Side-chain swaps in a minibinder against a BMC domain-containing protein

The target is a BMC domain-containing protein from a Hydrogenedentes bacterium.

Target sequence: MSVLGMVEFSAIAVGIRGSDAMVKAAPVELIESRPITPGKYISLVTGDVASVDASVRAGIEAARDAGVVESFVLANLHDLVMPAIRGKTAPTEIHAIGVLETSSAAAIVEAADAACKAAPVALLQLHLANHIGGKGYTTFTGSVADVEASVAAGALVAGARLVERVVIPNPYPELNAYLTRRHSW

Starting binder sequence: GYYRSRFYYKNPEERRRAFYEQLRLIEANYRRFLRELGPKAAPILEKVYRYAVEKLRREYPDV

Predicted starting complex, target first:
């Protein structure tokens, strides 16, 4: 399992300043740092847990006041999540489908991690913010029971940030191709 | 409702209120999912509940 730190900034200029502070504060790898809709900014870092923690704290401090929407450090990120963040999920047979949708990009990463840890499911999609109004969503597959447990776990972690949760026990086969399709956005 | 992070609330009383509102939601959802999924899901749901509460406490260290 890897370590992931994330800060979701409320403004692009604040996010650029915060991201600079994050990479300067400790030896971390910058996985992603970009604007997102609607005018927010995200930065994701990996490294050892102490470095990621120091990096995230530095980003928050540099953002000042209300410049941070959300942040987290996940010390034991599930192995399926990092490839999904990078847009690299493995092809898999589709059984029941779980969907989680959250009000922020940070929330969906945490929810996906919890979902994968709760039961043996495979991540199909993990989308952070762009073209979806600054929200996040994830889709995953497994047995009906596993998907139900994973959806519940992700929803619990999302809490007030949960927009919607869905379980499709027996999805229509032609839908499967669209649920596994990688989006360029 | 509408979610706002701890960084939105500058007033200590508002942060305390936000913490307890979110905690109540976590507890309510835990009880609901436990009823819906039954006792076999209890070990997993308890782990996730504990994590969610711990995360909330880290986000509101002054509460």
């Amino acid at each position: 399992m890897s370590v992931l730190g994330m800060v979701e900034f409320s403004a692009i200029a604040v996010g650029i300043r915060g991201s600079d502070a994050m990479v300067k504060a400790a030896p971390v790898e910058l996985i992603e740092s970009r604007p997102i809709t609607p005018g927010k900014y995200i930065s994701l870092v990996t490294g050892d847990v102490a470095s990621v923690d120091a990096s995230v704290r530095a980003g928050i401090e540099a953002a000042r006041d209300a410049g941070v929407v959300e942040s987290f450090v996940l010390a034991n990120l599930h192995d399926l999540v990092m490839p999904a963040i990078r847009g690299k999920t493995a092809p898999t047979e589709i059984h029941a489908i779980g969907v989680l949708e959250t009000s922020s990009a940070a929330a969906i990463v945490e929810a996906a991690d919890a979902a994968c840890k709760a039961a043996p499911v495979a991540l199909l999609q993990l989308h952070l913010a762009n073209h979806i109004g600054g929200k996040g969503y994830t889709t995953f597959t497994g047995s009906v029971a596993d998907v139900e447990a994973s959806v519940a776990a992700g929803a619990l972690v999302a809490g007030a940030r949960l927009v919607e949760r869905v379980v499709i026990p027996n999805p229509y086969p032609e839908l499967n191709a669209y649920l596994t399709r990688r989006h360029s956005w | 409702g509408y979610y706002r992070s701890r960084f939105y609330y500058k007033n200590p009383e508002e942060r305390r209120r936000a913490f307890y509102e979110q905690l109540r939601l976590i507890e309510a959802n835990y009880r609901r999912f436990l009823r819906e999924l039954g006792p076999k899901a209890a070990p997993i749901l308890e782990k996730v509940y504990r994590y969610a509460v711990e995360k909330l406490r880290r986000e509101y260290p002054d509460v």

All structures and outcomes here are computed predictions, with no binding measurements behind them.

1. Q: What happens on swapping the binder's leucine 25 to valine in helix 1 and tyrosine 51 to arginine in helix 2? A: The pair is predicted to boost binding, so this design becomes the parent, the best so far and the base for further swaps. Val25 keeps leucine's contact with target Gly159 but loses Ala160. Arg51 rests against target Val157, as tyrosine does, and adds contact with Ala114 and a salt bridge to Asp113, despite the positive Lys117 nearby. The bridge plausibly helps, though neither swap is tested alone.

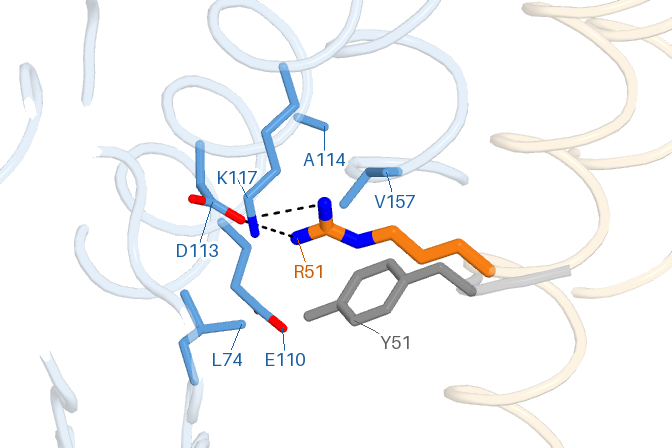
Tyrosine 51 to arginine, with the old side chain gray, the new one orange, and target residues including Asp113, Ala114, Lys117 and Val157 blue. Dashes in these pictures mark polar contacts in a single prediction; the text counts only contacts that most of the models share.

2. Q: How does the binder respond to changing phenylalanine 7 to serine, in a loop? A: It scores far below the parent. The Phe7 ring lies against target Ile60 and Val68, whereas the serine variant cannot be placed reliably on the target. A small polar side chain is probably poor cover for this hydrophobic patch.

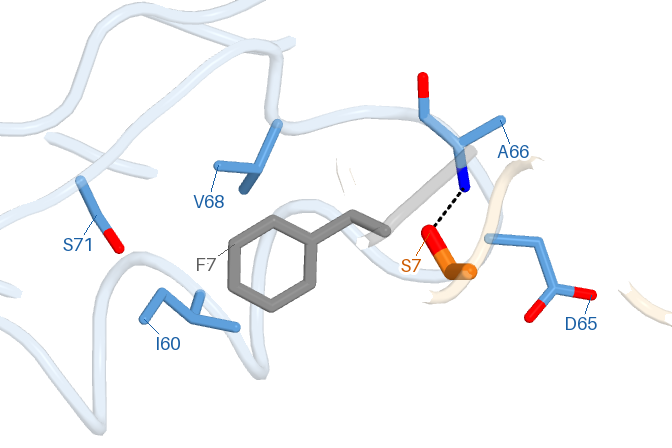
Phenylalanine 7 to serine, beside target Ile60, Asp65, Ala66, Val68 and Ser71.

3. Q: What about lysine 10 to isoleucine, also a loop position? A: The predicted effect is strongly negative. Lys10 contacts target Asp65 in the parent, and no dependable complex emerges with isoleucine. A flexible, positive side chain may suit that acidic neighbor better than a branched hydrocarbon.

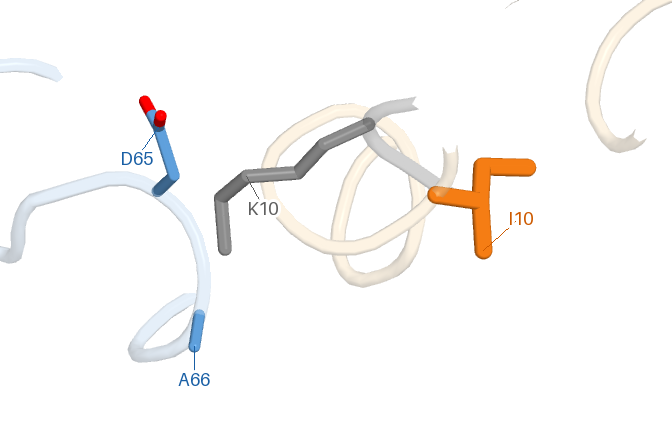
Lysine 10 to isoleucine, overlaid on the parent's pose near target Asp65 and Ala66.

4. Q: What follows from valine 25 to phenylalanine with phenylalanine 33 to tyrosine, both in helix 1? A: The variant is predicted to bind much more weakly. In the parent, Val25 meets target Gly159, and Phe33 sits among target Ala152, Ala155, Leu156 and Arg165. Both swaps add bulk where the fit may already be close, but the variant's placement is uncertain and this round cannot separate them.

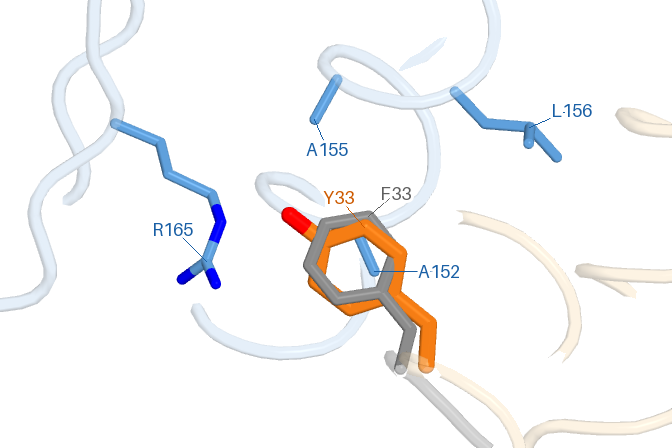
Phenylalanine 33 to tyrosine, with target Ala152, Ala155, Leu156 and Arg165.

5. Q: How does phenylalanine 7 to tyrosine fare alongside isoleucine 26 to glutamine in helix 1? A: Together they are predicted to be highly deleterious. Phe7 covers target Ile60 and Val68, while Ile26 only grazes target Leu156 and Gly159. Each swap brings a polar group toward a nonpolar surface, a possible cost, although the model is too unsure to show new contacts.

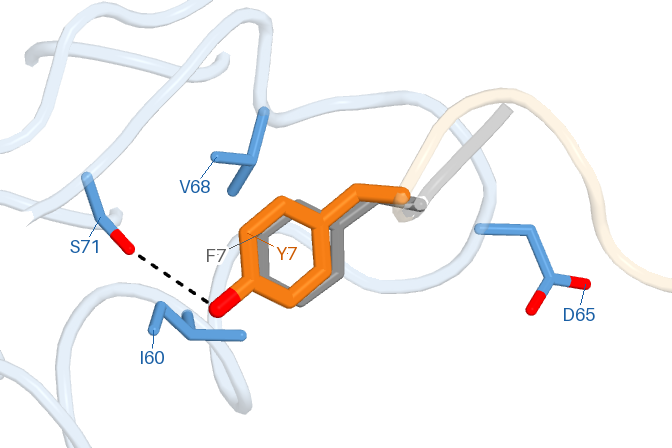
Phenylalanine 7 to tyrosine, near target Ile60, Asp65, Val68 and Ser71.

6. Q: And phenylalanine 7 to tyrosine by itself? A: This also scores far below the parent, so the glutamine is not needed for a large drop. With just an added hydroxyl on the ring that faces target Ile60 and Val68, the binder has no convincing docked position. Taken with serine, this suggests that the patch favors a wholly nonpolar side chain.

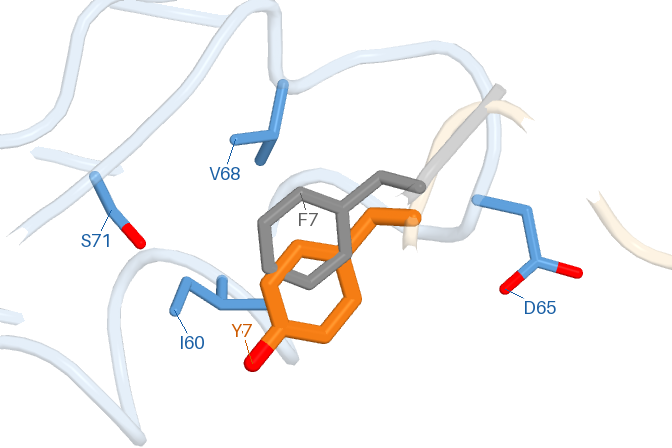
The lone swap of phenylalanine 7 to tyrosine, with target Ile60, Asp65, Val68 and Ser71.

7. Q: What comes of serine 5 to aspartate in the loop, plus leucine 37 to isoleucine in helix 1? A: These swaps are predicted to diminish binding. Ser5 hydrogen-bonds to the backbone of target Val69, but Asp5 merely brushes the stretch from Val68 to Ser71, perhaps because it lacks serine's donor hydroxyl and shares the charge of Glu70. Ile37 retains target Glu148 and adds Ala149, and binder Leu45 gains target Ala152 and Leu156. Against that, Phe7 loses target Val68, and Arg51 loses both its Asp113 bridge and its Ala114 contact.

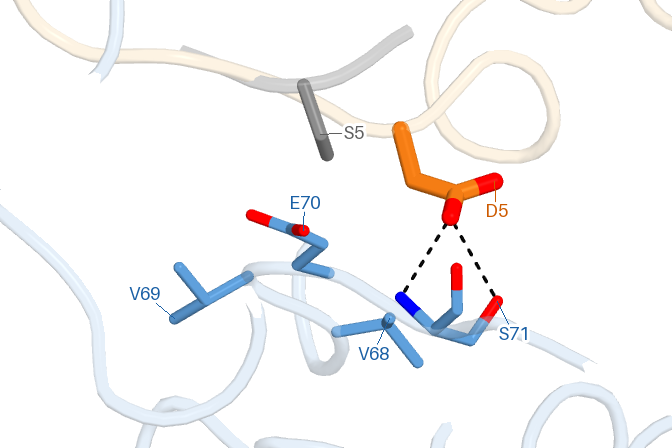
Serine 5 to aspartate, alongside target Val68, Val69, Glu70 and Ser71.

8. Q: What is the effect of arginine 32 to tryptophan with phenylalanine 33 to glutamate, neighbors in helix 1? A: Predicted binding is far weaker. The first swap removes a positive charge near target Arg165, while the second puts a carboxylate where a ring meets target Ala152, Ala155 and Leu156. Losing that hydrophobic contact could outweigh any electrostatic relief, but there is no trustworthy structure to check.

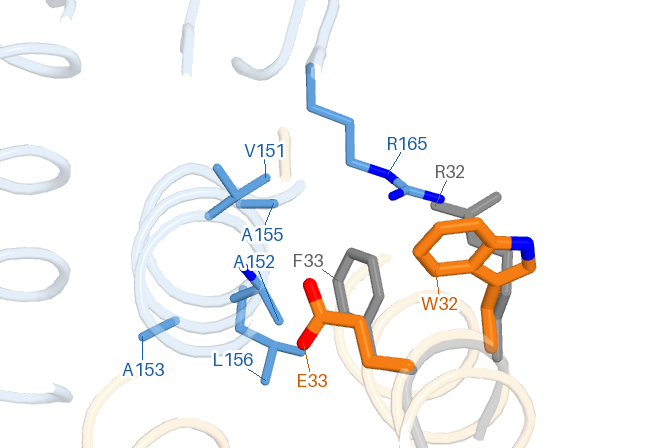
Arginine 32 to tryptophan and phenylalanine 33 to glutamate, overlaid on the parent's pose by target residues including Ala152, Ala155, Leu156 and Arg165.

9. Q: Where does phenylalanine 33 to tryptophan leave the design? A: It scores far below the parent. Phenylalanine fits against target Ala152, Ala155, Leu156 and Arg165, whereas the tryptophan variant has no clear binding mode. Being aromatic is apparently not enough, and the double ring may be too large.

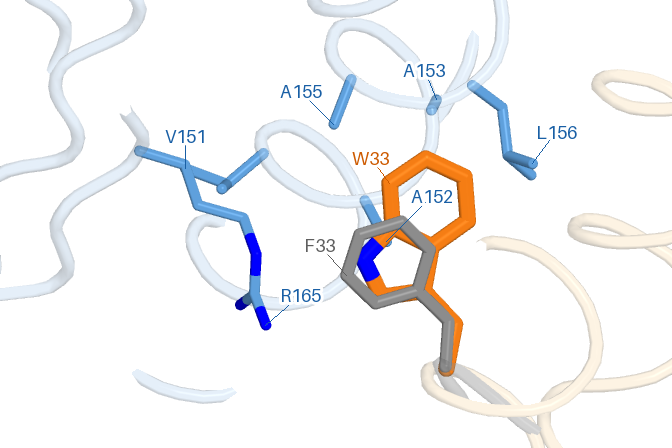
Phenylalanine 33 to tryptophan, superimposed on the parent's pose near target residues including Ala152, Ala155, Leu156 and Arg165.

10. Q: What do leucine 37 to valine in helix 1 and lysine 55 to phenylalanine in helix 2 do together? A: Their predicted effect is negative. Leu37 leans on target Glu148, but the shorter valine only skims Glu148 and Ala152. Phe55 hardly reaches target Glu110 and cannot replace lysine's salt bridge to it. Elsewhere, binder Tyr3 loses target Glu70, Phe7 loses Val68, Ser5 switches to bonding Val69 through its own backbone, and Leu45 gains Ala152. Either swap could be responsible.

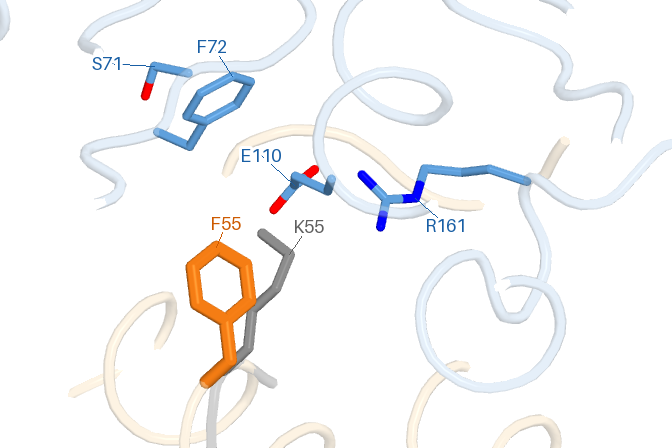
Lysine 55 to phenylalanine, with target Ser71, Phe72, Glu110 and Arg161.

11. Q: How does phenylalanine 33 to tyrosine behave on its own? A: It is predicted to diminish binding sharply. Tyr33 preserves the ring's contacts and even adds a hydrogen bond to target Arg165, so the local contacts do not explain the drop. The cost may lie farther away, where binder Ser5, Phe7 and Arg51 lose their respective links to target Val69, Val68 and Val157.

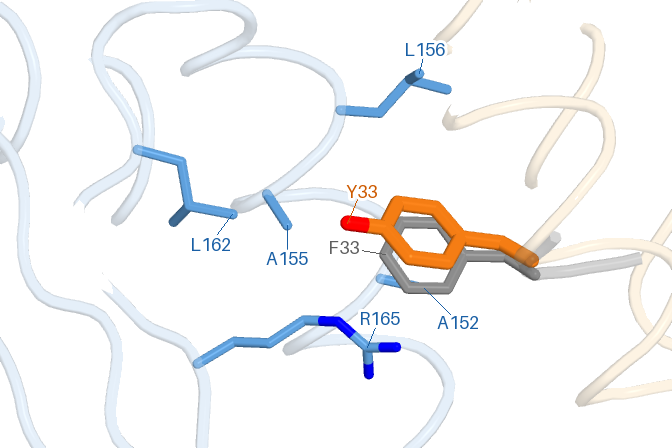
Phenylalanine 33 to tyrosine, among target Ala152, Ala155, Leu156, Leu162 and Arg165.

12. Q: What happens with glycine 1 to alanine, at the binder's N-terminus? A: The swap is predicted to be strongly deleterious. Gly1 makes only glancing contact with target Ala160, yet the alanine variant cannot be positioned with any certainty. The contacts offer no explanation for so large an effect.

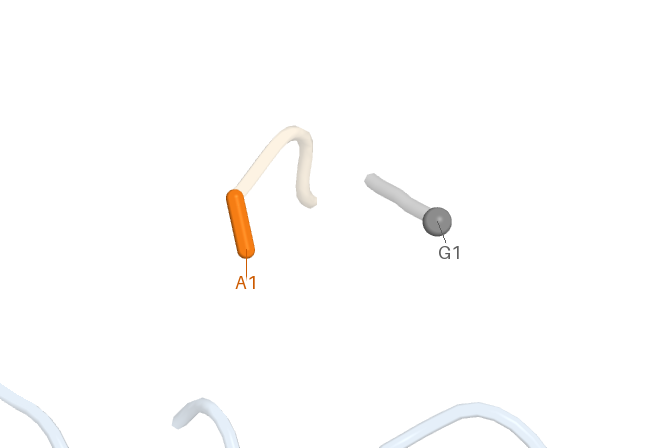
Glycine 1 to alanine, overlaid on the parent's pose, with no target residue close enough to draw.

13. Q: What does valine 48 to isoleucine do in helix 2? A: The design is predicted to bind far more weakly. Val48 sits against Ala153 and Leu156 on a target helix, and the isoleucine variant's contacts are unresolved. One inference is that the helices approach too closely to admit another carbon.

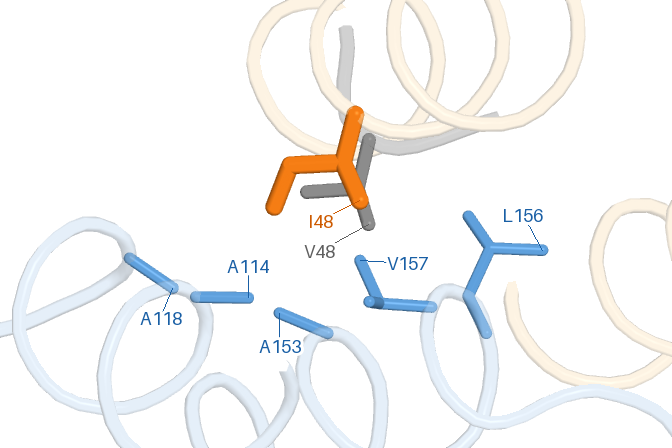
Valine 48 to isoleucine, facing target Ala114, Ala118, Ala153, Leu156 and Val157.

14. Q: How does lysine 55 to arginine, further along helix 2, compare? A: It scores above the parent and takes its place. Arg55 keeps the salt bridge to target Glu110, adds another to Glu70, and lies against Arg161 despite their shared charge. Its broad guanidinium group seems able to span acidic residues that lysine does not reach together.

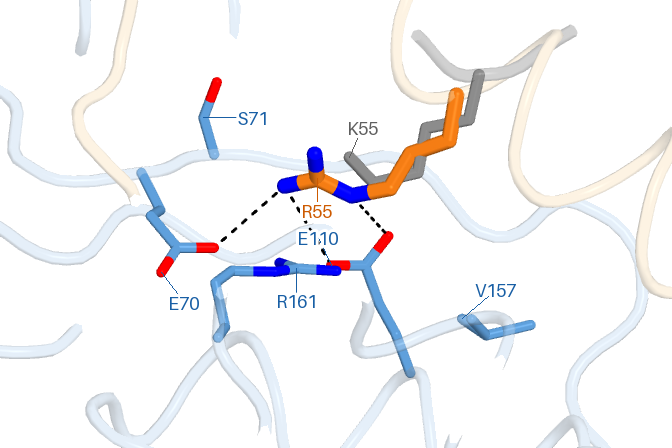
Lysine 55 to arginine, with target Glu70, Ser71, Glu110, Val157 and Arg161.

15. Q: What results from tyrosine 3 to phenylalanine, in the N-terminal loop? A: The predicted effect is large and negative. Tyr3 rests on target Ala160 and Arg161, while Phe3 makes only faint contact with Glu70 and Arg161. The binder also shifts, parting Leu37 from target Glu148, Arg51 from Val157 and Arg55 from Arg161. The hydroxyl may help seat the ring among charged neighbors, though no specific hydrogen bond is evident.

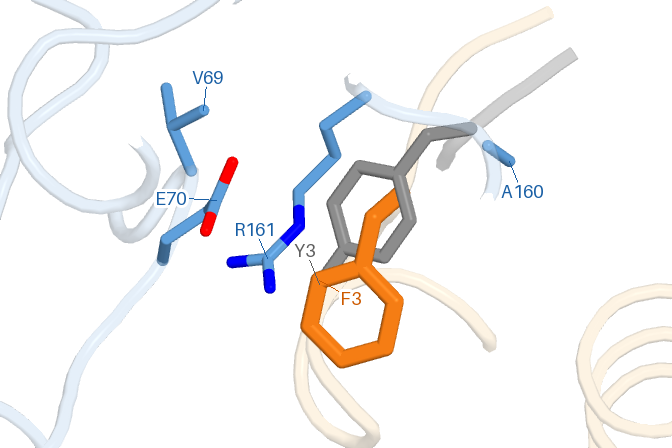
Tyrosine 3 to phenylalanine, near target Val69, Glu70, Ala160 and Arg161.

16. Q: What is the outcome of valine 48 to alanine in helix 2? A: It is predicted to be beneficial, and the swap is kept. Ala48 still contacts target Ala153 and Leu156, while binder Ile44 gains target Ala149 and Val25 loses Gly159. Given the isoleucine result, a smaller side chain plausibly lets the helices settle together.

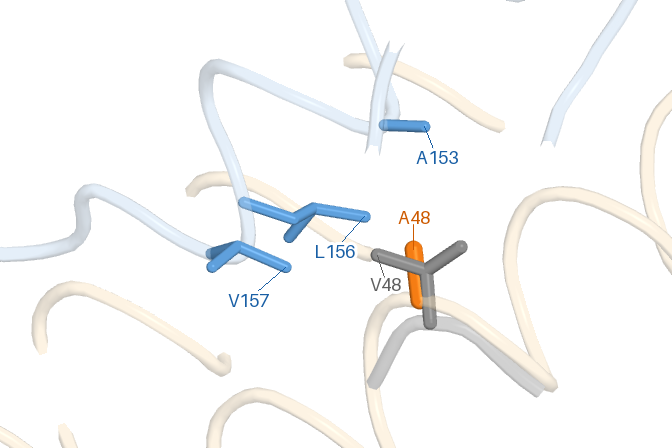
Valine 48 to alanine, against target Ala153, Leu156 and Val157.

The best design comes from round 16 and carries leucine 25 to valine, valine 48 to alanine, tyrosine 51 to arginine and lysine 55 to arginine. It scores far above the starting binder, and its interface is modelled with confidence.

Final binder sequence: GYYRSRFYYKNPEERRRAFYEQLRVIEANYRRFLRELGPKAAPILEKAYRRAVERLRREYPDV

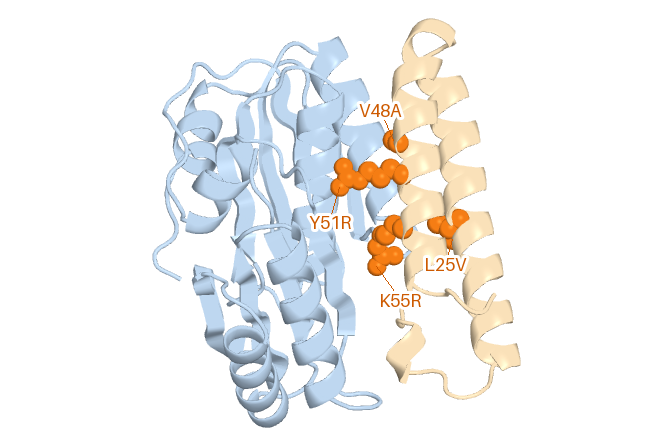
The whole final complex, with the target pale blue, the binder pale orange and side chains that differ from the start as orange spheres.

For this target, the predictions favor a binder loop with tyrosine at 3 against target Glu70, Ala160 and Arg161, serine at 5 bonding to the Val69 backbone, and phenylalanine at 7 over Ile60 and Val68. Gly1 and Lys10 are also worth keeping, for less clear reasons.

In helix 1, they favor phenylalanine at 33 against target Ala152, Ala155, Leu156 and Arg165. In the final model, binder Leu37 meets target Glu148, Glu36 forms a salt bridge with target Arg165, and Tyr30 and Leu45 gather around target Leu156. In helix 2, the preference is for a small residue at 48 and arginine at 55 to bridge target Glu70 and Glu110. Arginine at 51 probably helps through target Asp113, although it arrives together with Val25.

The predictions argue against extra bulk at binder positions 33 and 48, polar groups at 7 and 33, and removing the hydroxyl at 3. Paired swaps also cast doubt on aspartate at 5, beta-branched residues at 37 and losing the charge at 55. Even a conservative swap that adds a hydrogen bond can be predicted to weaken binding, so each needs judging across the whole interface.